# Substitutions at the interface of a minibinder and a nitrogen regulatory protein

The target was a bacterial nitrogen regulatory protein. Its site combined a patch of leucine and phenylalanine side chains with nearby acidic residues and the lysine-bearing end of a helix. The binder was an 81-residue minibinder. All structures and binding effects described here were computed, and none was measured in an experiment.

Target sequence: MKRVVKVEIVTDSLEVENIIKLLEEVGVSGYSVIKDVTGKGHRGVRSGYEFADLFKNSYILVVGEENQMHKVVEAIKPIIKKFGGLCIVSDVILRIHRGDD

Starting binder sequence: SLPDSFEKSGPAKVDGKEMIVKVIETKKLVEKLGDLEAMDNLANRIIRLFDRKGKSAIALLKAANPDVKIEVDGKNIVVIL

Here is the predicted structure of the unmutated complex.
């Protein structure tokens, strides 16, 4: 078992490549991407808004040490501010992971 | 309070050509969005769409909202919503 920080990012799918470049610059050990998720935001019904099918969001999951995840959050903030979305930070226990040793 | 309209311009590389995309969000849309951050986010996403999809963005925007007006004039693209 390993205490880590989880960062979850939801934002414009067109920004995924830029986010991945930022993650690689920070030096994260890995990330997972789920492209073109659906959802509902507080700025009206995104799934029911007339551009909903055009402006899709994607989900990015990153886990790592607190200091590294802080760098991730700071690097991602301008993208979230510009294009909307969210960035969630959680303290978690990584129970099962290949290469955990 | 809400403005009567929202305008934002930004650069985009449209099919390899440096262009300026101007987004105009009219009163009806401004009222639907309800805040300046939402207006700004939508404009930024439209400008980025042109940067990523080139002139194909025109057809994509019109398919999503048939009432959108889009004019191309030299290095300028004007999108009215």
């Amino acid at each position: 078992m390993k205490r880590v920080v989880k960062v979850e990012i939801v934002t414009d799918s067109l920004e995924v490549e830029n986010i991945i470049k930022l993650l690689e610059e920070v030096g994260v050990s890995g990330y997972s991407v789920i492209k073109d998720v659906t959802g509902k935001g507080h700025r009206g019904v995104r799934s029911g808004y007339e551009f909903a099918d055009l402006f899709k969001n994607s989900y990015i999951l990153v886990v790592g040490e607190e200091n590294q995840m802080h760098k991730v959050v700071e690097a991602i903030k301008p993208i979230i501010k510009k294009f909307g979305g969210l960035c969630i930070v959680s303290d978690v226990i990584l129970r099962i992971h290949r290469g955990d040793d | 309070s809400l403005p009567d309209s929202f305008e934002k311009s930004g650069p985009a590389k449209v099919d390899g050509k440096e262009m300026i995309v101007k987004v105009i969000e009219t009163k009806k849309l401004v009222e639907k969005l309800g805040d300046l951050e939402a207006m700004d986010n939508l404009a930024n996403r439209i400008i980025r769409l042109f940067d990523r999809k080139g002139k194909s963005a025109i057809a994509l925007l019109k398919a999503a909202n048939p009432d959108v007006k889009i004019e191309v004039d030299g290095k300028n693209i004007v999108v009215i919503l």

In the starting model, binder helix 2 lay against target D12, L14, E15, L54, F55 and K81 to F83, while helix 3 met target F51 and L54. Each mutant was made from, and compared with, the best design up to that point, called the parent.

## The polar face of helix 2

N41D+R45N made predicted binding much weaker. In the parent, binder N41 hydrogen-bonded to the backbone of target K81 and K82 and rested against F83, whereas D41 only grazed target R43. Binder R45 had formed a salt bridge with target D12, hydrogen-bonded to N57 and the K56 backbone, and lain against F55 and F83. The shorter, neutral N45 kept target F55 and found a hydrogen bond to S47. Binder R48 and R52 gained salt bridges to target D12 and E15, respectively, but these evidently did not compensate.

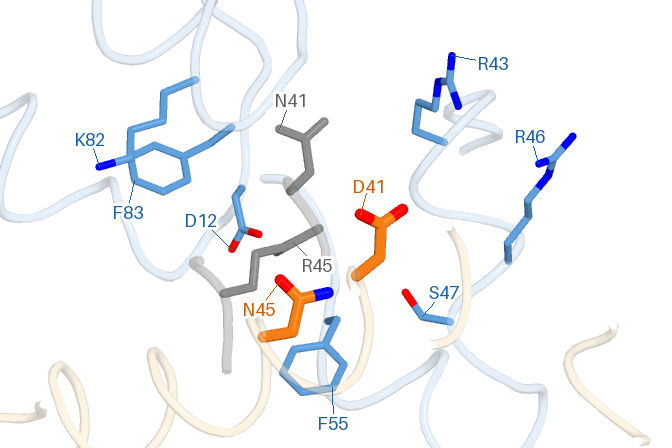
Binder R45N and N41D are shown with target D12, R43, S47, F55 and F83, with old side chains in gray, new ones in orange and target residues in blue. Dashes in these pictures mark polar contacts in a single prediction; the discussion ignores those that don't recur across predictions.

N44T+N65G was also expected to hurt badly. Binder N44 had hydrogen-bonded to the target K82 backbone and leaned on K82 and F83, while N65, in a binder loop, touched target F51. The mutant could not be placed reliably on the target. Threonine may have lacked the reach of the asparagine amide, but glycine also removed a contacting side chain, so the cause was not isolated.

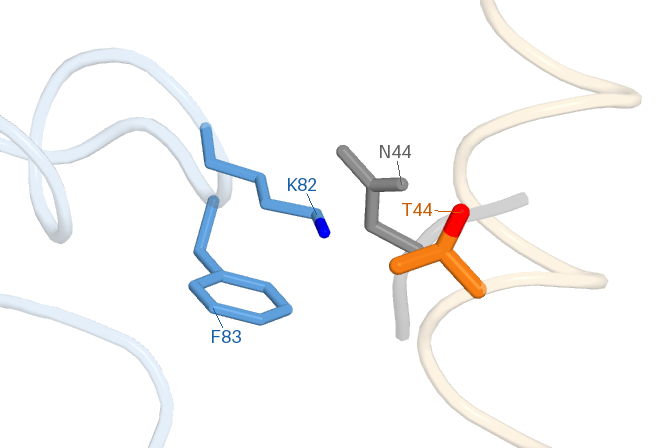
Binder N44T is shown beside target K82 and F83.

With N44A+L81A, predicted binding was far weaker. Alanine at binder position 44 had no side-chain group to donate a hydrogen bond to the target K82 backbone. The other substitution shortened the binder's last residue, in strand 4, which had contacted target F51. No dependable bound arrangement emerged, and either loss could have contributed.

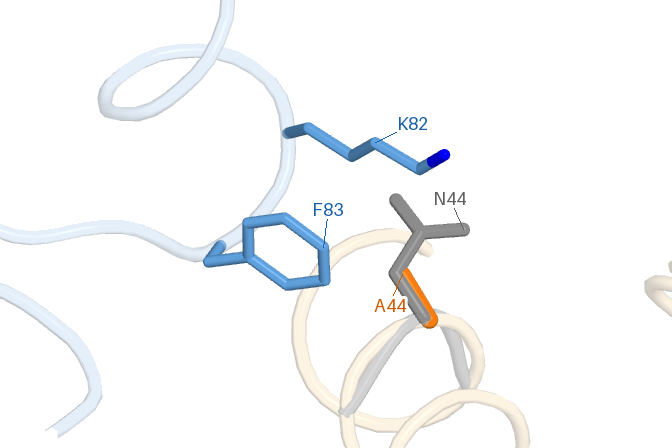
Binder N44A, overlaid on the parent's pose, appears with target K82 and F83.

P3E+N41D greatly weakened predicted binding. Binder P3 sat in a loop with no lasting target contact, which made the loss of the N41 amide the likelier cause. Aspartate is about the size of asparagine, but its carboxylate cannot donate hydrogen bonds to backbone carbonyls such as those of target K81 and K82. The mutant's placement was uncertain, and an effect of P3E on the binder's fold could not be excluded.

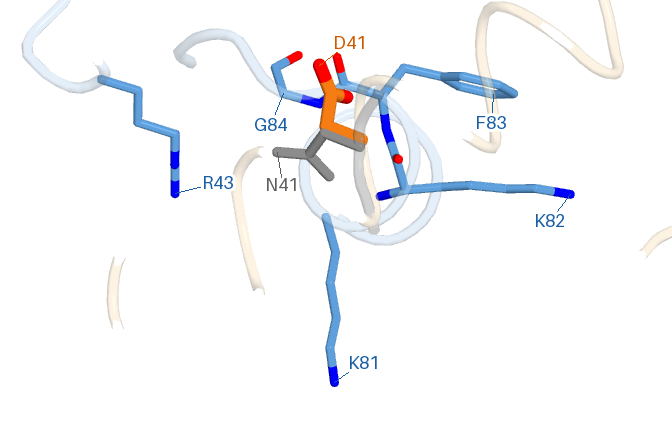
Binder N41D is superimposed on the parent's pose near target K81, K82, F83 and G84.

Much weaker binding was predicted for N41D+R45L as well. Leucine offered a nonpolar surface that might have suited target F55 and F83, but it could neither pair with target D12 nor hydrogen-bond to N57 as arginine had. With the binder's N41 donor also gone, the model gave no trustworthy complex.

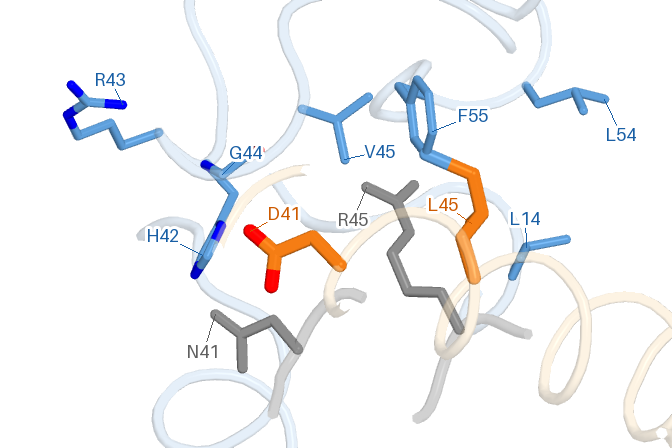
Binder R45L and N41D are drawn with target L14, R43, L54 and F55.

## Helix 2 along target D12, L14 and F55

R45Y+R52Q was expected to hurt severely. Tyrosine replaced the flexible, positive side chain beside target D12 with a rigid, neutral ring. Farther along the helix, glutamine shortened the binder side chain that had lain against target L14. The bound position was unresolved, so the new contacts could not be read.

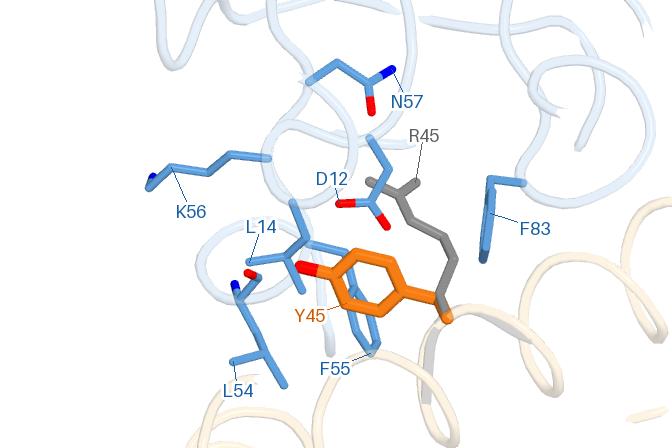
Binder R45Y, set in the parent's pose, is shown among target D12, L14, F55, N57 and F83.

For R45L+L49V, predicted binding fell far below the parent's. Besides removing the charge at binder position 45, this pair trimmed L49, which had rested on target L54 and F55. Valine reaches less far than leucine and is less favorable in a helix, which may have added to the damage. The mutant had no well-defined position on the target.

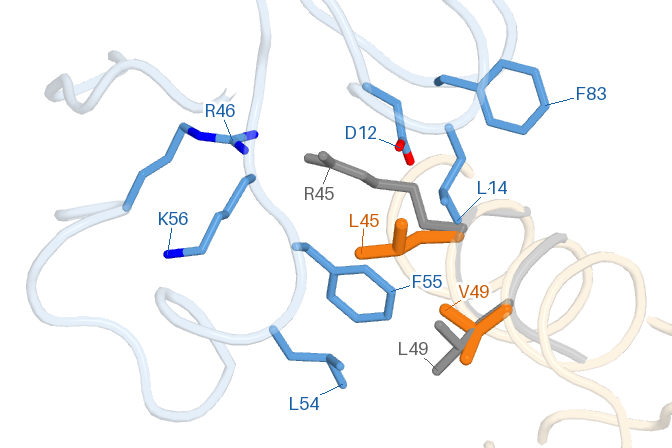
Binder R45L and L49V are overlaid on the parent's pose with target D12, L54, F55 and F83.

E37D+R45L likewise gave much weaker predicted binding. Binder E37, early in helix 2, had only brushed target K81, and aspartate preserved its charge. Although no reliable complex was available to inspect, the likelier explanation was that leucine could not replace the polar bonds of binder R45.

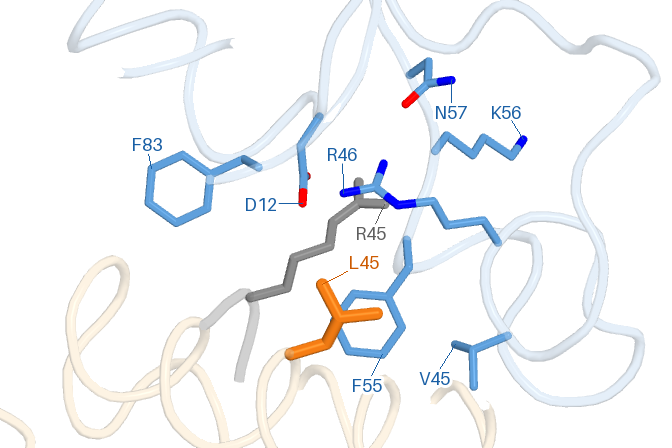
Binder R45L appears with target D12, F55, K56, N57 and F83.

D40N+R45Y was expected to hurt a great deal. Binder D40 had grazed target K82, and N40 made no steady contact. Binder Y45 settled against target L14, L54 and F55 and hydrogen-bonded to the L54 backbone, but the whole binder shifted. Its R48 gained a salt bridge to target D12, while its N41 lost hold of target K81, K82 and F83. The ring seemed to have found local packing at the expense of contacts elsewhere.

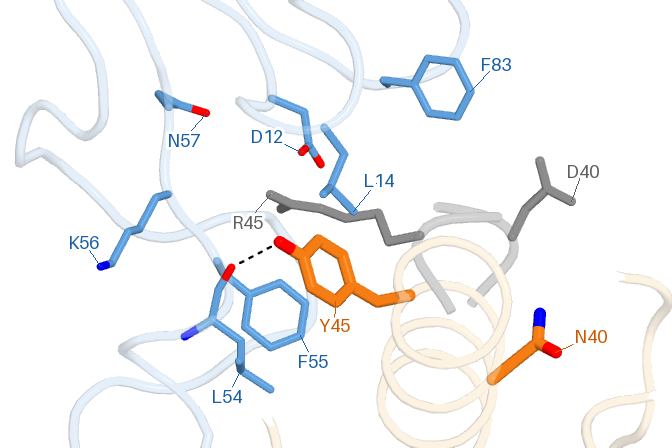
Binder R45Y and D40N are shown with target D12, L14, L54, F55 and F83.

E37D+R52M made predicted binding stronger. Binder D37 gave up the marginal contact with target K81, and M52 only skimmed target L14, where arginine had packed. Binder R45 exchanged its backbone hydrogen bond from target K56 to F83, and binder R48 no longer sat near the like charge of target K82. Reduced repulsion may have helped, but the contacts of the substituted residues did not themselves explain the gain. Both substitutions were carried forward in the new parent.

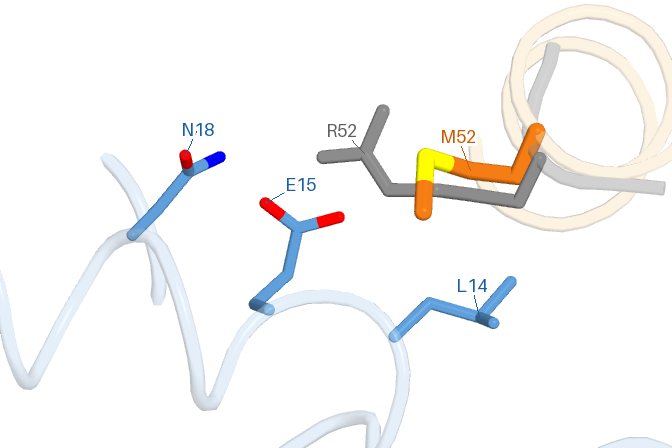
Binder R52M is shown near target L14, E15 and N18.

## Around target F51, L54 and F55

Against this parent, L42Y+R45Y had far weaker predicted binding. Binder L42 and R45, both on helix 2, had shared target F55. Placing tyrosines at both positions may have crowded that ring, and it removed the charge that paired with target D12. The model did not settle on a bound arrangement.

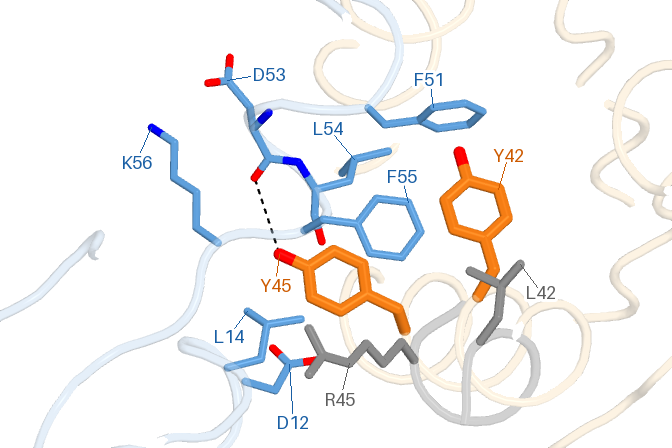
Binder R45Y and L42Y are drawn with target D12, F51, L54 and F55.

R45W+N65G was expected to hurt heavily. Tryptophan offered a broad surface for packing, but no positive charge for target D12 and little of the geometry with which arginine reached target N57 and the F83 backbone. Glycine again removed the binder loop's side chain next to target F51. Without a credible complex, the effects could not be separated.

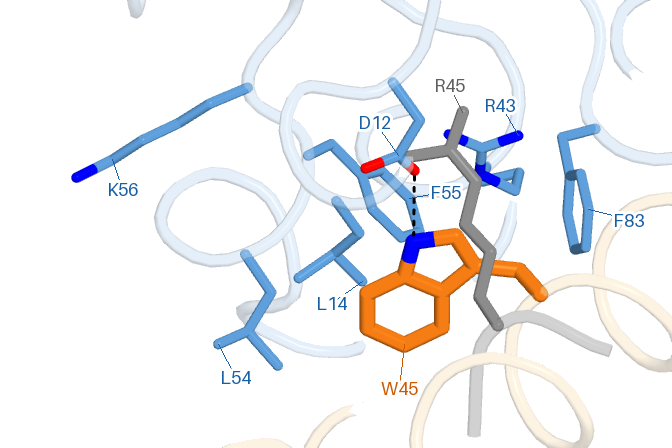
Binder R45W appears among target D12, L14, L54, F55 and F83.

Predicted binding was much weaker with L42R+L49V. The parent's leucines had covered target F55, with L49 also reaching target L54, and the mutant's position was uncertain. A charge at binder position 42 may have been costly to bury, and valine at 49 may have left a gap. Keeping binder R45 was not enough to offset these substitutions.

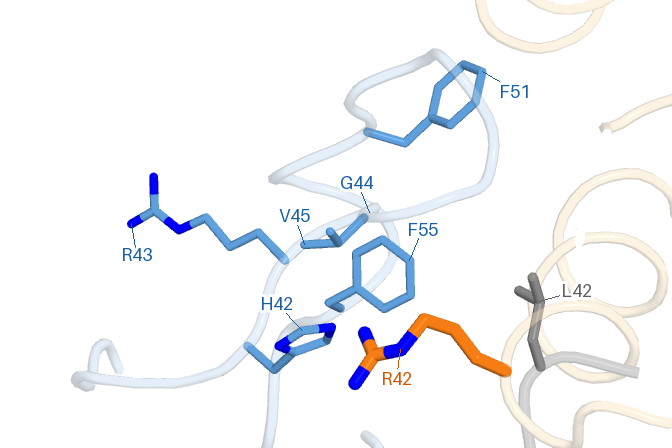
Binder L42R is shown with target R43, F51 and F55.

L29H+L61F left predicted binding essentially unchanged. On binder helix 3, F61 lay against target F51 and L54 just as leucine had, suggesting room for either hydrophobic side chain. On helix 1, H29 lost the faint contact that L29 had made with target E50. Binder L33 picked up target S47 while binder A64 lost target F51, and the parent was retained.

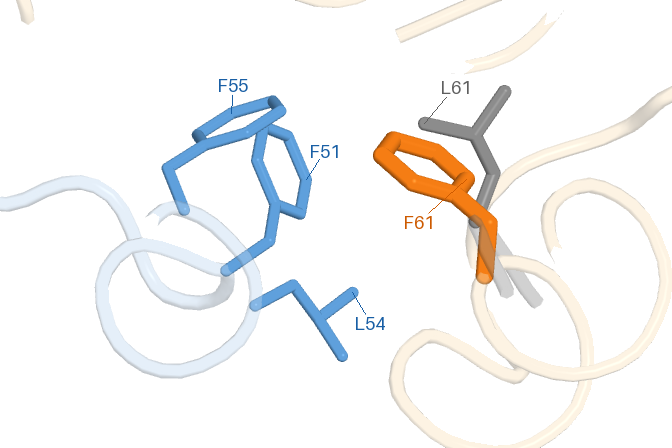
Binder L61F is shown beside target F51, L54 and F55.

## Between target F83 and L54

N41D+S56D was predicted to weaken binding sharply. Binder S56, on helix 3, had no persistent target contact, and the mutant could not be positioned with confidence. As in P3E+N41D, the accompanying substitution lay off the interface, supporting the inference that binder position 41 needed a hydrogen-bond donor. Although target K81 and K82 were positively charged, the parent's hydrogen bonds went to their backbone, where a carboxylate would be a poor partner.

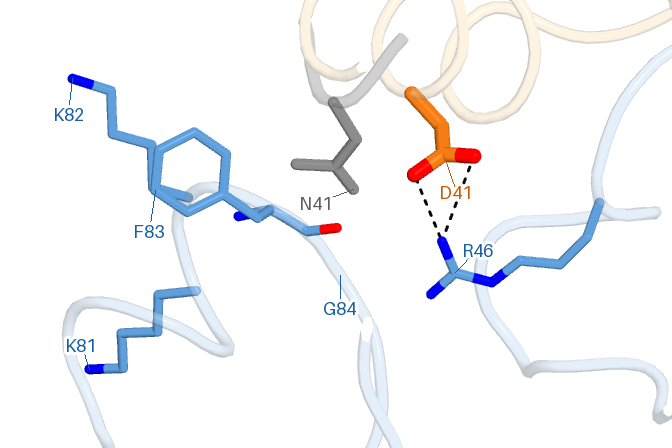
Binder N41D is drawn with target K81, K82, F83 and G84.

I46V+L49R was expected to help. On binder helix 2, the smaller V46 still touched target F55. Binder R49 gave up leucine's contact with target L54 but kept F55, reached L14 and formed a salt bridge with D12. Arginine plausibly suited this spot because its aliphatic stem could lie on the hydrophobic patch while its tip reached the acid. Binder N41 also gained contact with target G84, while binder L60 and A64 lost target L54 and F51, respectively. Neither substitution was tested alone, and both joined E37D+R52M in the parent.

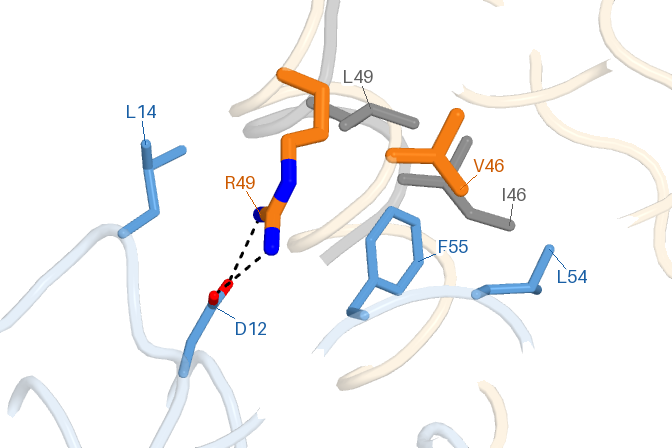
Binder L49R and I46V are shown with target D12, L14, L54 and F55.

R49M+A64K gave weaker predicted binding than that parent. Binder M49 stayed on target F55 but lost L14 and the salt bridge to D12. On helix 3, binder K64 kept alanine's contact with target L54 and also touched D53, without forming a salt bridge. The result fitted a benefit from arginine at position 49, although the lysine may have carried its own cost.

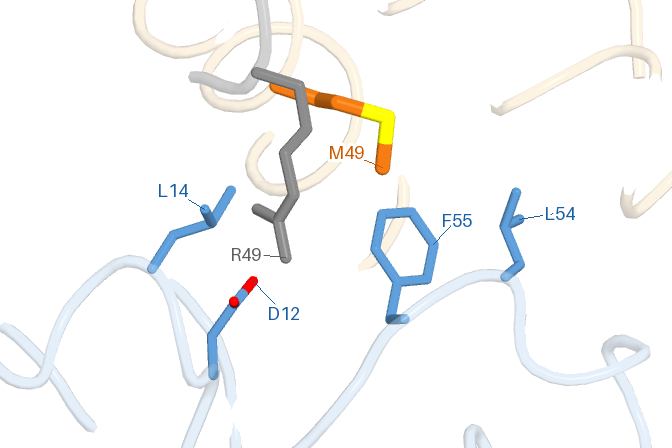
Binder R49M appears beside target D12, L14, L54 and F55.

With R45E+M52V, binding was predicted to be far weaker. Glutamate reversed the binder charge facing target D12, probably turning attraction into repulsion. Valine shortened binder M52, which in this parent rested on target L14. No reliable complex was obtained, and the parent was kept.

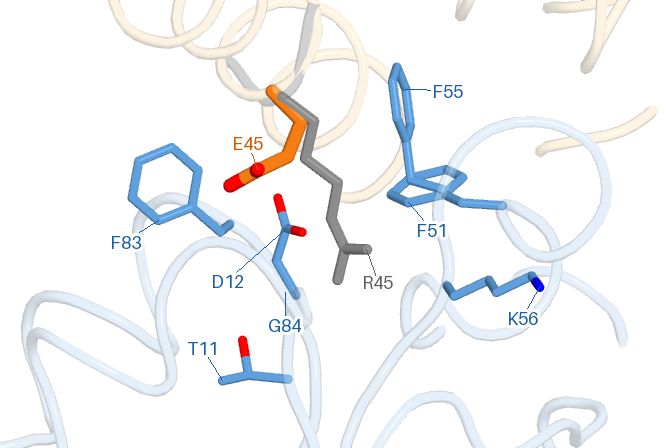
Binder R45E is laid onto the parent's pose with target T11, D12, F55 and F83.

## The whole interface

The best design overall carried E37D+I46V+L49R+R52M. Its predicted binding was stronger than that of the starting design, and its interface was modelled with confidence.

Final binder sequence: SLPDSFEKSGPAKVDGKEMIVKVIETKKLVEKLGDLDAMDNLANRVIRRFDMKGKSAIALLKAANPDVKIEVDGKNIVVIL

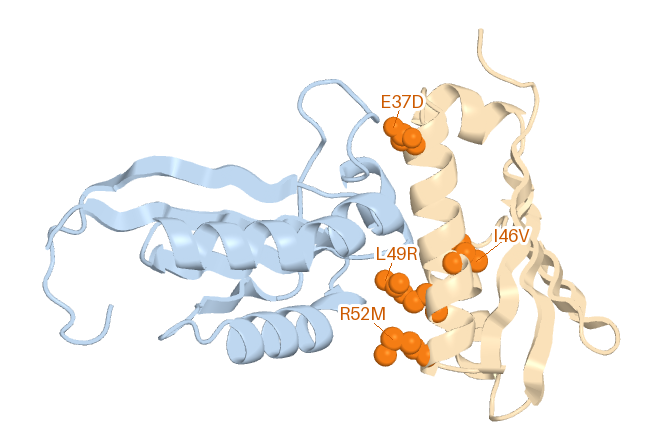
The final complex is shown with the target in pale blue, the binder in pale orange and the side chains that differ from the start as orange spheres.

The predictions favored a helix that combined polar bonds with packing on target F55 and F83. Arginines at binder positions 45 and 49 each paired with target D12 while lying on F55, and binder R48 paired with target E15. Asparagines at binder positions 41 and 44 supplied hydrogen bonds to the backbone around target K82. Nonpolar binder side chains covered the rest: L33 and L42 on target F51, L42, V46 and L61 on target F55, M52 on target L14, and A64 on target L54. Binder position 61 also tolerated phenylalanine.

The predictions disfavored every mutant that replaced binder R45, whether with a polar, aliphatic, aromatic or acidic residue. They also went against pairs containing aspartate at 41, threonine or alanine at 44, tyrosine or arginine at 42, valine at 49 or glycine at 65, although pairing left individual blame uncertain. Overall, they favored keeping amide donors against the target's backbone, covering its hydrophobic patch, and placing positive charge where it could reach a target carboxylate.